Designing a nanobody against a DUF4936 family protein

The target is a DUF4936 family protein from Pseudomonadota, possibly just one domain of it.

Target sequence: MTDLYVYYRVARPRLTEARAAAAAVLDTMAASSGVTGTLHQRADDALTWMEVYRNIPDADPFLVTLDAAVDAAGLMACLDGERHVERFILCA

Starting nanobody (VHH), numbered sequentially along the chain: QVKLQESGGGLVQPGESLTLSCAVSVRVFSAYFSGWYRQAPGKQREMVASILRKGELAYLDSVKGRFTVSRDNTKNTVKLQMNSLKPEDTAIYYCNALNSEDGIPKLYWGQGTQVTVSS

This is the structural model for those sequences.
């Protein structure tokens, strides 16, 4: 089981579009995989967001689908800089 | 309106092969994602195989080397070739496609086709 932490900075002029796009990404992943993600903003920076997806059985198929959802929603065009993905597993 | 219809399911013996086909009412290569999912009784739906618009492929670990996903833009179909079938492959298989309509992502599902591998 893998947990994914996906974070990026939103371009301020695109904030409304980014919110809609990120919501669409989360909805798409829930509908495709059954994994319900959550969207967070950094407590001290409202333009830095984190998507959290927990308990992913097969990370590689999930990541491919996630990339497609991001592309379909146009999320990258709303960002200031890169989108980062970190994979974590439970410590033994 | 995107419509998906699966075909090619059935009852087979272990080690046999099946080809699933998914007819898609829009051009398949314009979809951001096309894929195959399966659900066995009492289990969660799991992704089996996928193909992105740019041609990237992904497979569930347990089917790698046995299953092949492909698309045929001439016939507007997505196919799943399933070789060396095992009883644990028994499930309802669904195709799906991710499209973007007026800038809004839309995920579409077929109704499913049953695959049963007897023991």
């Amino acid at each position: 089981m893998t947990d994914l932490y996906v974070y990026y900075r939103v371009a301020r002029p695109r904030l409304t579009e980014a919110r809609a796009a990120a919501a669409a990404v989360l909805d798409t992943m829930a509908a495709s995989s059954g994994v319900t993600g959550t969207l967070h903003q950094r407590a001290d920076d409202a333009l830095t967001w984190m998507e959290v997806y927990r308990n992913i059985p097969d990370a590689d198929p999930f990541l491919v689908t996630l990339d497609a959802a991001v592309d379909a929603a146009g999320l990258m065009a709303c960002l200031d800089g890169e989108r980062h993905v970190e994979r974590f597993i439970l410590c033994a | 309106q995107v419509k998906l219809q699966e075909s090619g399911g059935g009852l087979v013996q272990p080690g046999e092969s099946l080809t699933l086909s998914c007819a898609v009412s829009v051009r398949v290569f314009s979809a951001y994602f096309s894929g195959w999912y399966r659900q066995a009784p009492g289990k969660q739906r799991e992704m089996v195989a996928s193909i992105l618009r740019k041609g990237e492929l992904a497979y569930l670990d347990s089917v790698k080397g046995r299953f092949t996903v492909s698309r045929d833009n001439t016939k507007n179909t997505v196919k799943l070739q399933m070789n060396s079938l095992k009883p644990e492959d028994t499930a309802i298989y669904y195709c799906n496609a991710l499209n973007s309509e007026d800038g809004i992502p839309k995920l579409y599902w077929g109704q499913g086709t049953q695959v049963t591998v007897s023991s």

Every structure and binding effect described here is a computational prediction, not a measurement.

1. Is the Ser100Ala variant a weaker or stronger partner for the target? Result: weaker, the prediction says. In the parent (the best design so far, here the starting one), Ser100 of the binder's CDR3 loop forms a hydrogen bond to the backbone of target Ala72. Alanine lacks the hydroxyl, and the variant cannot be placed reliably on the target. A lone methyl group probably offers too little in exchange for the bond it gives up. Ser100 stays.

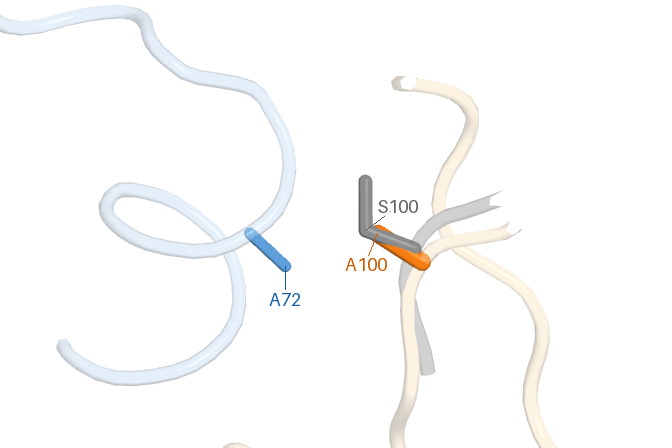
Ser100Ala beside target Ala72, with the old side chain in gray, the new one in orange and the target in blue. These views use one predicted model apiece and draw its polar contacts as dashes; some don't hold up in repeat predictions, and the text doesn't count them.

2. What is the verdict on Tyr32Asp? Result: predicted to be highly detrimental. The binder's Tyr32, in CDR1, rests against target Asp71 and Ala72. With aspartate there, no dependable model of the complex emerges. The change removes a broad aromatic surface and would put a negative charge near the target's own Asp71, and either could account for the loss. The parent is unchanged.

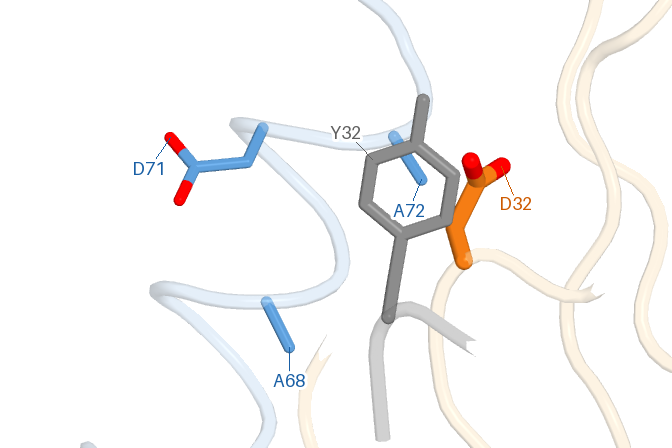
Tyr32Asp with target Ala68, Asp71 and Ala72.

3. Up, down or flat: predicted binding after Leu98Trp? Result: down, by a lot. The binder's Leu98, in CDR3, nestles among target Thr28, Ala68, Ala69 and Ala72, a mostly nonpolar patch on the helices. Tryptophan is also hydrophobic, but its rigid double ring needs much more room. The variant finds no convincing position on the target, which suggests that the ring is too large for the space leucine fills. Leucine is kept.

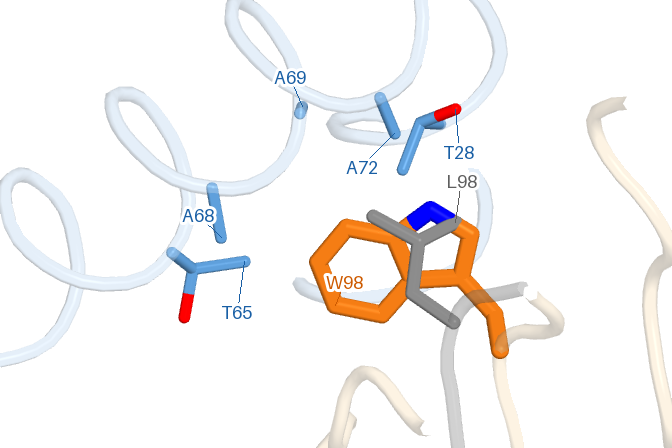
Leu98Trp among target Thr28, Thr65, Ala68, Ala69 and Ala72.

4. Is predicted binding to the target diminished in the Ser100Asp variant? Result: yes, greatly diminished. The parent's serine can donate a hydrogen bond to the backbone of target Ala72, whereas a charged aspartate can only accept one. How this variant would dock is left uncertain. A likely difficulty is that a carboxylate must shed water to approach an alanine that offers no compensating charge. The change is dropped.

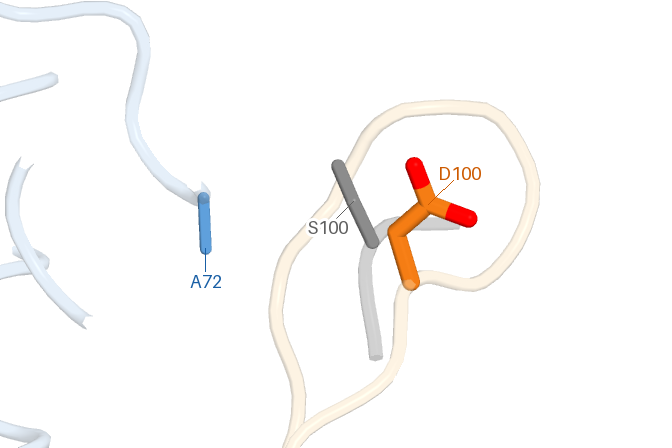
Ser100Asp next to target Ala72.

5. If we introduce Ser50Asn, does predicted binding go down? Result: yes, it drops sharply. The binder's Ser50, in CDR2, only grazes target Val64, so it might seem free to vary. Yet with asparagine the model cannot settle on a bound arrangement. That faint contact does not explain so large an effect, though there may be little room here for anything longer than serine. The parent stands.

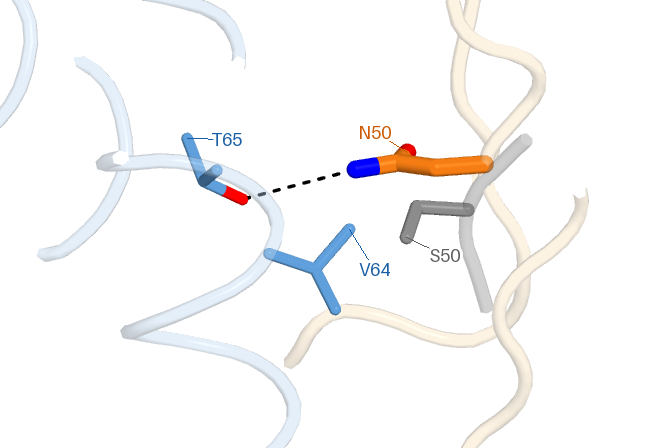
Ser50Asn near target Val64 and Thr65.

6. Does Tyr32Val make a weaker or stronger partner for the target? Result: much weaker, according to the prediction. Valine replaces the CDR1 ring that lies against target Asp71 and Ala72, and the complex can no longer be modelled with confidence. Valine is uncharged, so repulsion is not needed to spoil this position. Taken with the aspartate design, this points to the reach and flat face of the ring as what matters. Tyr32 remains.

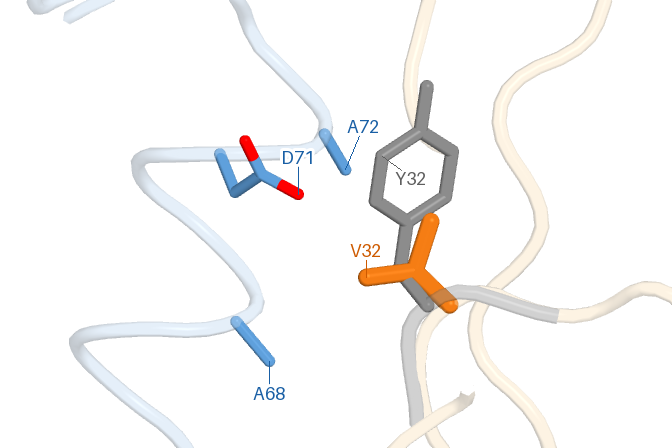
Tyr32Val with target Ala68, Asp71 and Ala72.

7. What is the verdict on Tyr59Trp? Result: detrimental in the model. The binder's Tyr59 belongs to CDR2 and makes only a glancing contact with target Pro61. The tryptophan variant has no trustworthy docked structure. With so little direct contact at stake, the cause is unclear, although the larger ring may disturb neighboring binder residues that do meet the target. Tyrosine is retained.

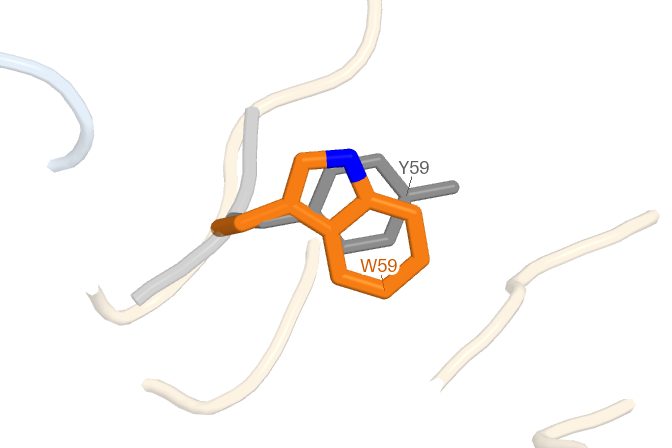
Tyr59Trp, with no target residue near enough to be drawn.

8. Up, down or flat: predicted binding after Leu57Thr? Result: up, by a wide margin. In the parent, Leu57 of CDR2 has no consistent contact with the target. The smaller, more polar threonine just brushes target Val64, while its binder neighbor Ala58 gains a contact with target Asp60. These additions are modest for so large a gain, so the benefit may be indirect: a short, branched side chain could help this stretch of CDR2 sit against the helix. Leu57Thr is carried forward as the new parent.

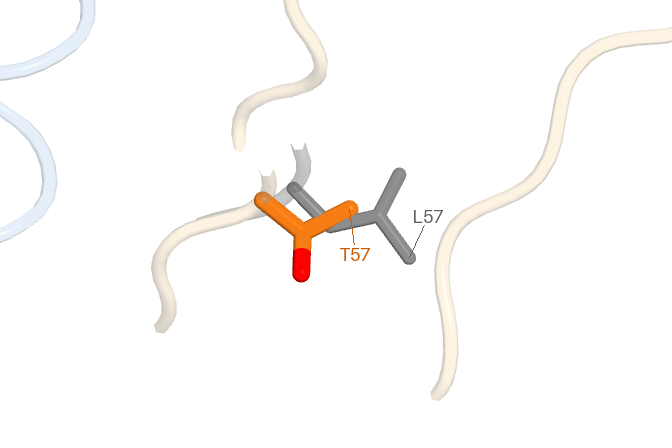
Leu57Thr, shown without target residues because none lies close enough.

9. Is predicted binding diminished in the Phe33Ala variant? Result: yes, severely. The parent's Phe33, in CDR1, presses against target Thr65 and Ala68. Small side chains like these leave a helix surface open for a large ring to cover. Once the ring is gone, the nanobody docks differently, and its Ala33 makes only a faint contact with target Asp27. Phenylalanine appears to help fix the orientation of the whole binder, and it stays.

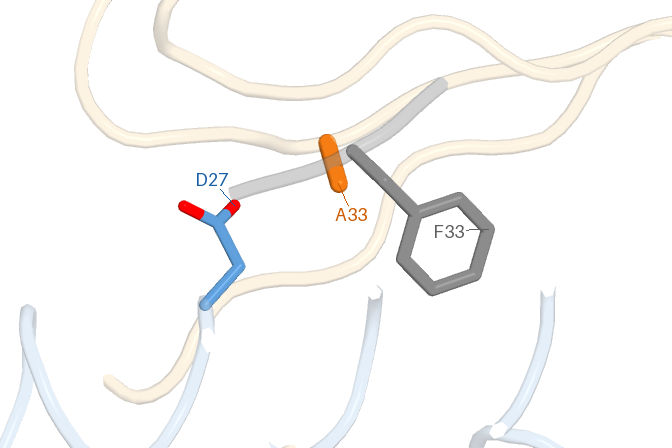
Phe33Ala with target Asp27, the old binder laid onto the new pose.

10. If we introduce Ser100Tyr, does predicted binding go down? Result: yes, it falls steeply. In the current parent, the binder's Ser100 both touches target Ala72 and hydrogen-bonds to its backbone. Tyrosine keeps a hydroxyl but carries it at the far end of a bulky ring, and the variant yields no credible complex. The likely reading is that CDR3 runs too close to the helix here to admit a large side chain. The change is discarded.

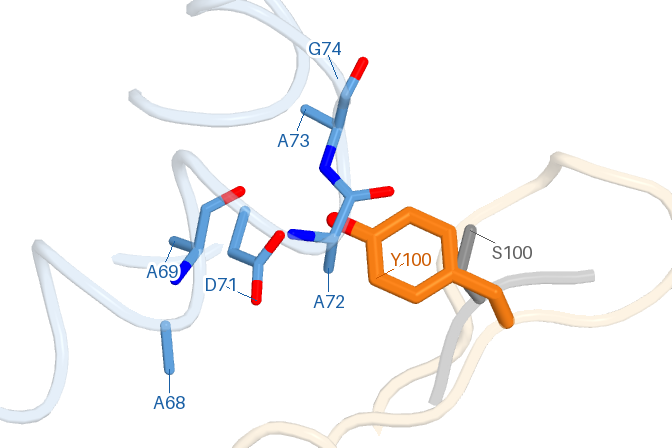
Ser100Tyr laid onto the parent's pose, with target Ala68, Ala69, Asp71, Ala72, Ala73 and Gly74.

11. Is the Tyr32His variant a weaker or stronger partner? Result: it is predicted to be weaker. Histidine preserves tyrosine's contacts with target Asp71 and Ala72, and even adds a hydrogen bond to Asp71. The setback is milder than with aspartate or valine, which fits a preference for a ring here. The contacts alone do not explain why it loses, but a smaller, more polar ring may cover the surface less well, and an exposed hydrogen bond must compete with water. The parent keeps Tyr32.

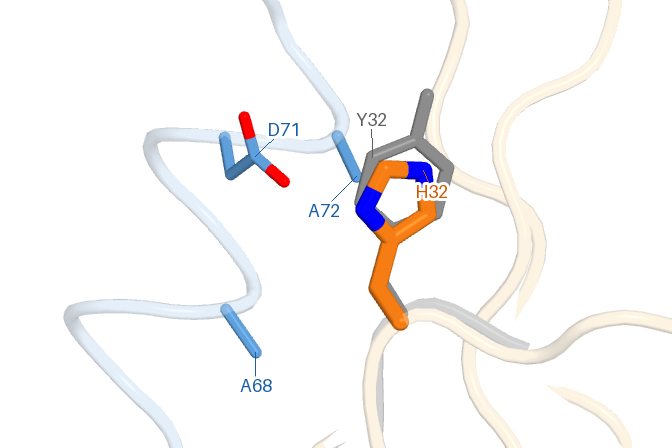
Tyr32His with target Ala68, Asp71 and Ala72.

12. What is the verdict on Leu52Ser? Result: predicted to be beneficial. The binder's Leu52, in CDR2, leans on target Val64 and Ala68, whereas serine only skims Val64. The gains appear two residues away, where binder Ser50 now sits against target Pro61 and Val64 and hydrogen-bonds to the backbone of Pro61. Leucine may have been acting as a spacer, so that trimming it lets CDR2 settle closer to the helix. Leu52Ser joins Leu57Thr in the parent.

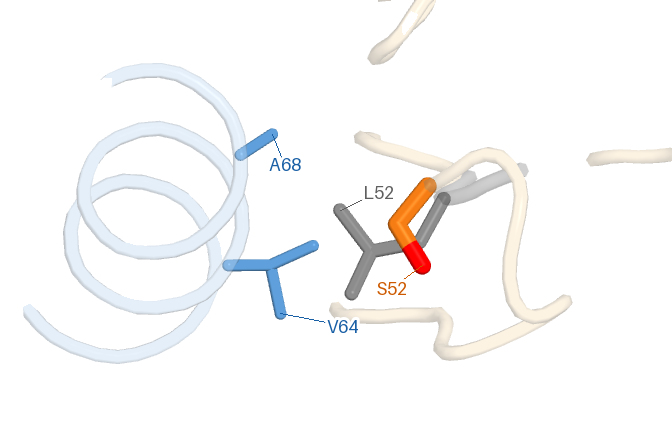
Leu52Ser beside target Val64 and Ala68.

13. Up, down or flat: predicted binding after Tyr59Ile? Result: essentially flat. The parent's Tyr59 lightly touches target Asp60 and Pro61, and isoleucine makes similarly slight contacts with Asp58 and Pro61. This binder position seems to lie at the rim of the interface, where an aromatic ring is dispensable, even though the bulkier tryptophan fared poorly in an earlier parent. With nothing gained, the change is not adopted.

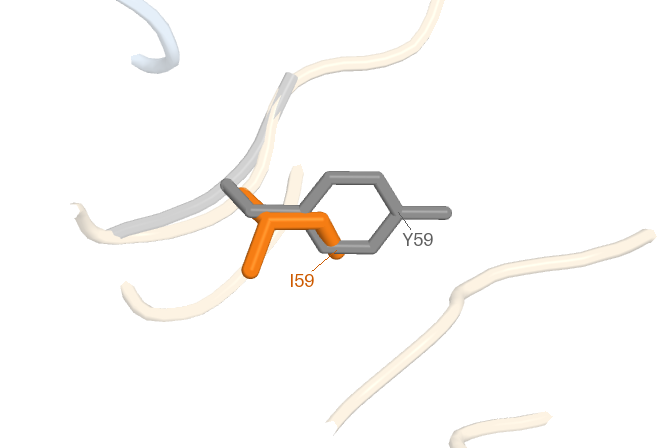
Tyr59Ile, with no target residue within drawing range.

14. Is predicted binding diminished in the Ser100Val variant? Result: no, it is enhanced. Valine gives up serine's hydrogen bond to the backbone of target Ala72 and makes a nonpolar contact with that residue instead. Elsewhere, binder Phe33 gains a contact with target Thr28, while binder Leu98 loses one with target Ala69. The hydrogen bond is evidently replaceable. Valine plausibly supplies enough hydrophobic surface to make up for it, without aspartate's charge or tyrosine's bulk, where alanine supplied too little. Those three were tried in earlier parents, however, so the comparison is imperfect. Ser100Val is carried forward.

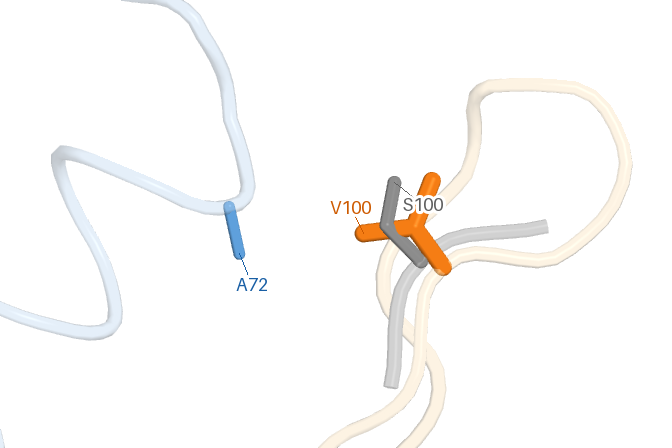
Ser100Val next to target Ala72.

15. If we introduce Phe29Asp, does predicted binding go down? Result: yes, it drops. Neither phenylalanine nor aspartate at this CDR1 position keeps up any regular contact with the target. What disappears is a salt bridge elsewhere, between binder Arg53 and target Asp71. Phe29 may support the shape of the binding loops from within, a job poorly suited to a small charged residue, though the contacts do not establish this. Phenylalanine stays.

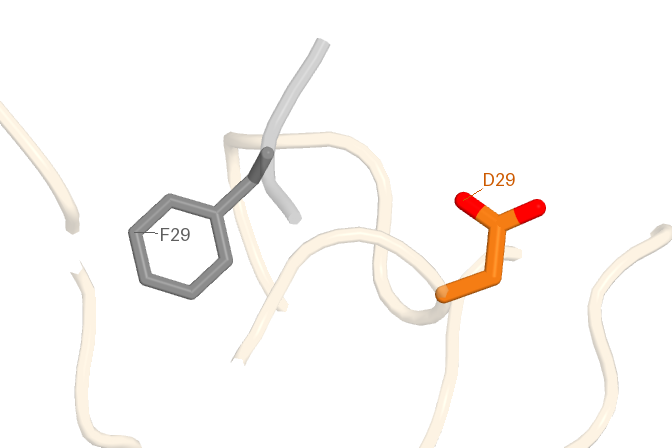
Phe29Asp with the old binder laid onto the new pose and no target residue close enough to show.

16. Is the Ser50Arg variant a weaker or stronger partner for the target? Result: far weaker, by prediction. In this parent, the binder's Ser50 fits against target Pro61 and Val64 and forms a hydrogen bond with Thr65. With arginine, no reliable bound structure is found. A long, charged side chain probably cannot fit where CDR2 meets the helix so closely, which agrees with the earlier result for asparagine. Serine is kept.

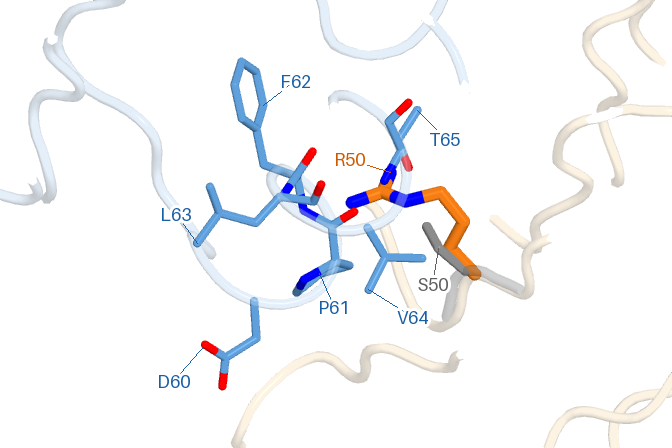
Ser50Arg laid onto the parent's pose, with target residues Asp60 through Thr65.

The best design overall is Leu52Ser + Leu57Thr + Ser100Val. It is predicted to bind much better than the starting nanobody, and its interface is modelled with confidence.

Final sequence: QVKLQESGGGLVQPGESLTLSCAVSVRVFSAYFSGWYRQAPGKQREMVASISRKGETAYLDSVKGRFTVSRDNTKNTVKLQMNSLKPEDTAIYYCNALNVEDGIPKLYWGQGTQVTVSS

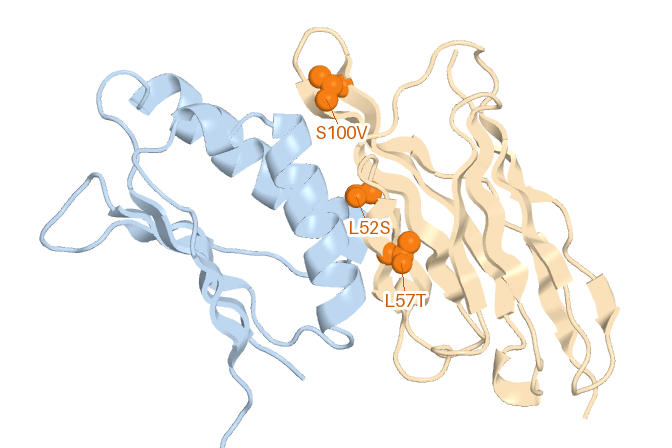
The whole final complex, with the target in pale blue, the binder in pale orange and the changed side chains as orange spheres.

So what does this target want? It presents a helical surface rich in small side chains, and the predictions favor covering it with aromatic and compact hydrophobic residues. In the binder's CDR1, that means tyrosine at 32 against target Asp71 and Ala72, and phenylalanine at 33 against target Thr28, Thr65 and Ala68. In CDR3, it means leucine at 98 by target Thr28 and valine at 100 on target Ala72.

Where CDR2 meets target Asp60 through Thr65, the predictions favor small residues: Ser50, Ser52 and Thr57, alongside Ala58. The gains at 52 and 57 seem to come largely through their neighbors, so a side chain's own contacts are an incomplete guide to its value.

Other modelled contacts were never varied, so their best side chains remain open. Binder Pro105 meets target Ala24, Ala72 and Ala73; binder Tyr37, Leu107 and Trp109 gather around target Ser32; and binder Met47 covers target Ser33, Pro61, Phe62 and Thr65. Binder Arg53 and Lys64 form salt bridges with target Asp71 and Asp60, respectively.

The predictions argue against shrinking the binder's rings at 32 and 33, enlarging its side chains at 50, 59 or 98, and placing aspartate at 29, 32 or 100. At 100, they also disfavor both the very small alanine and the bulky tyrosine.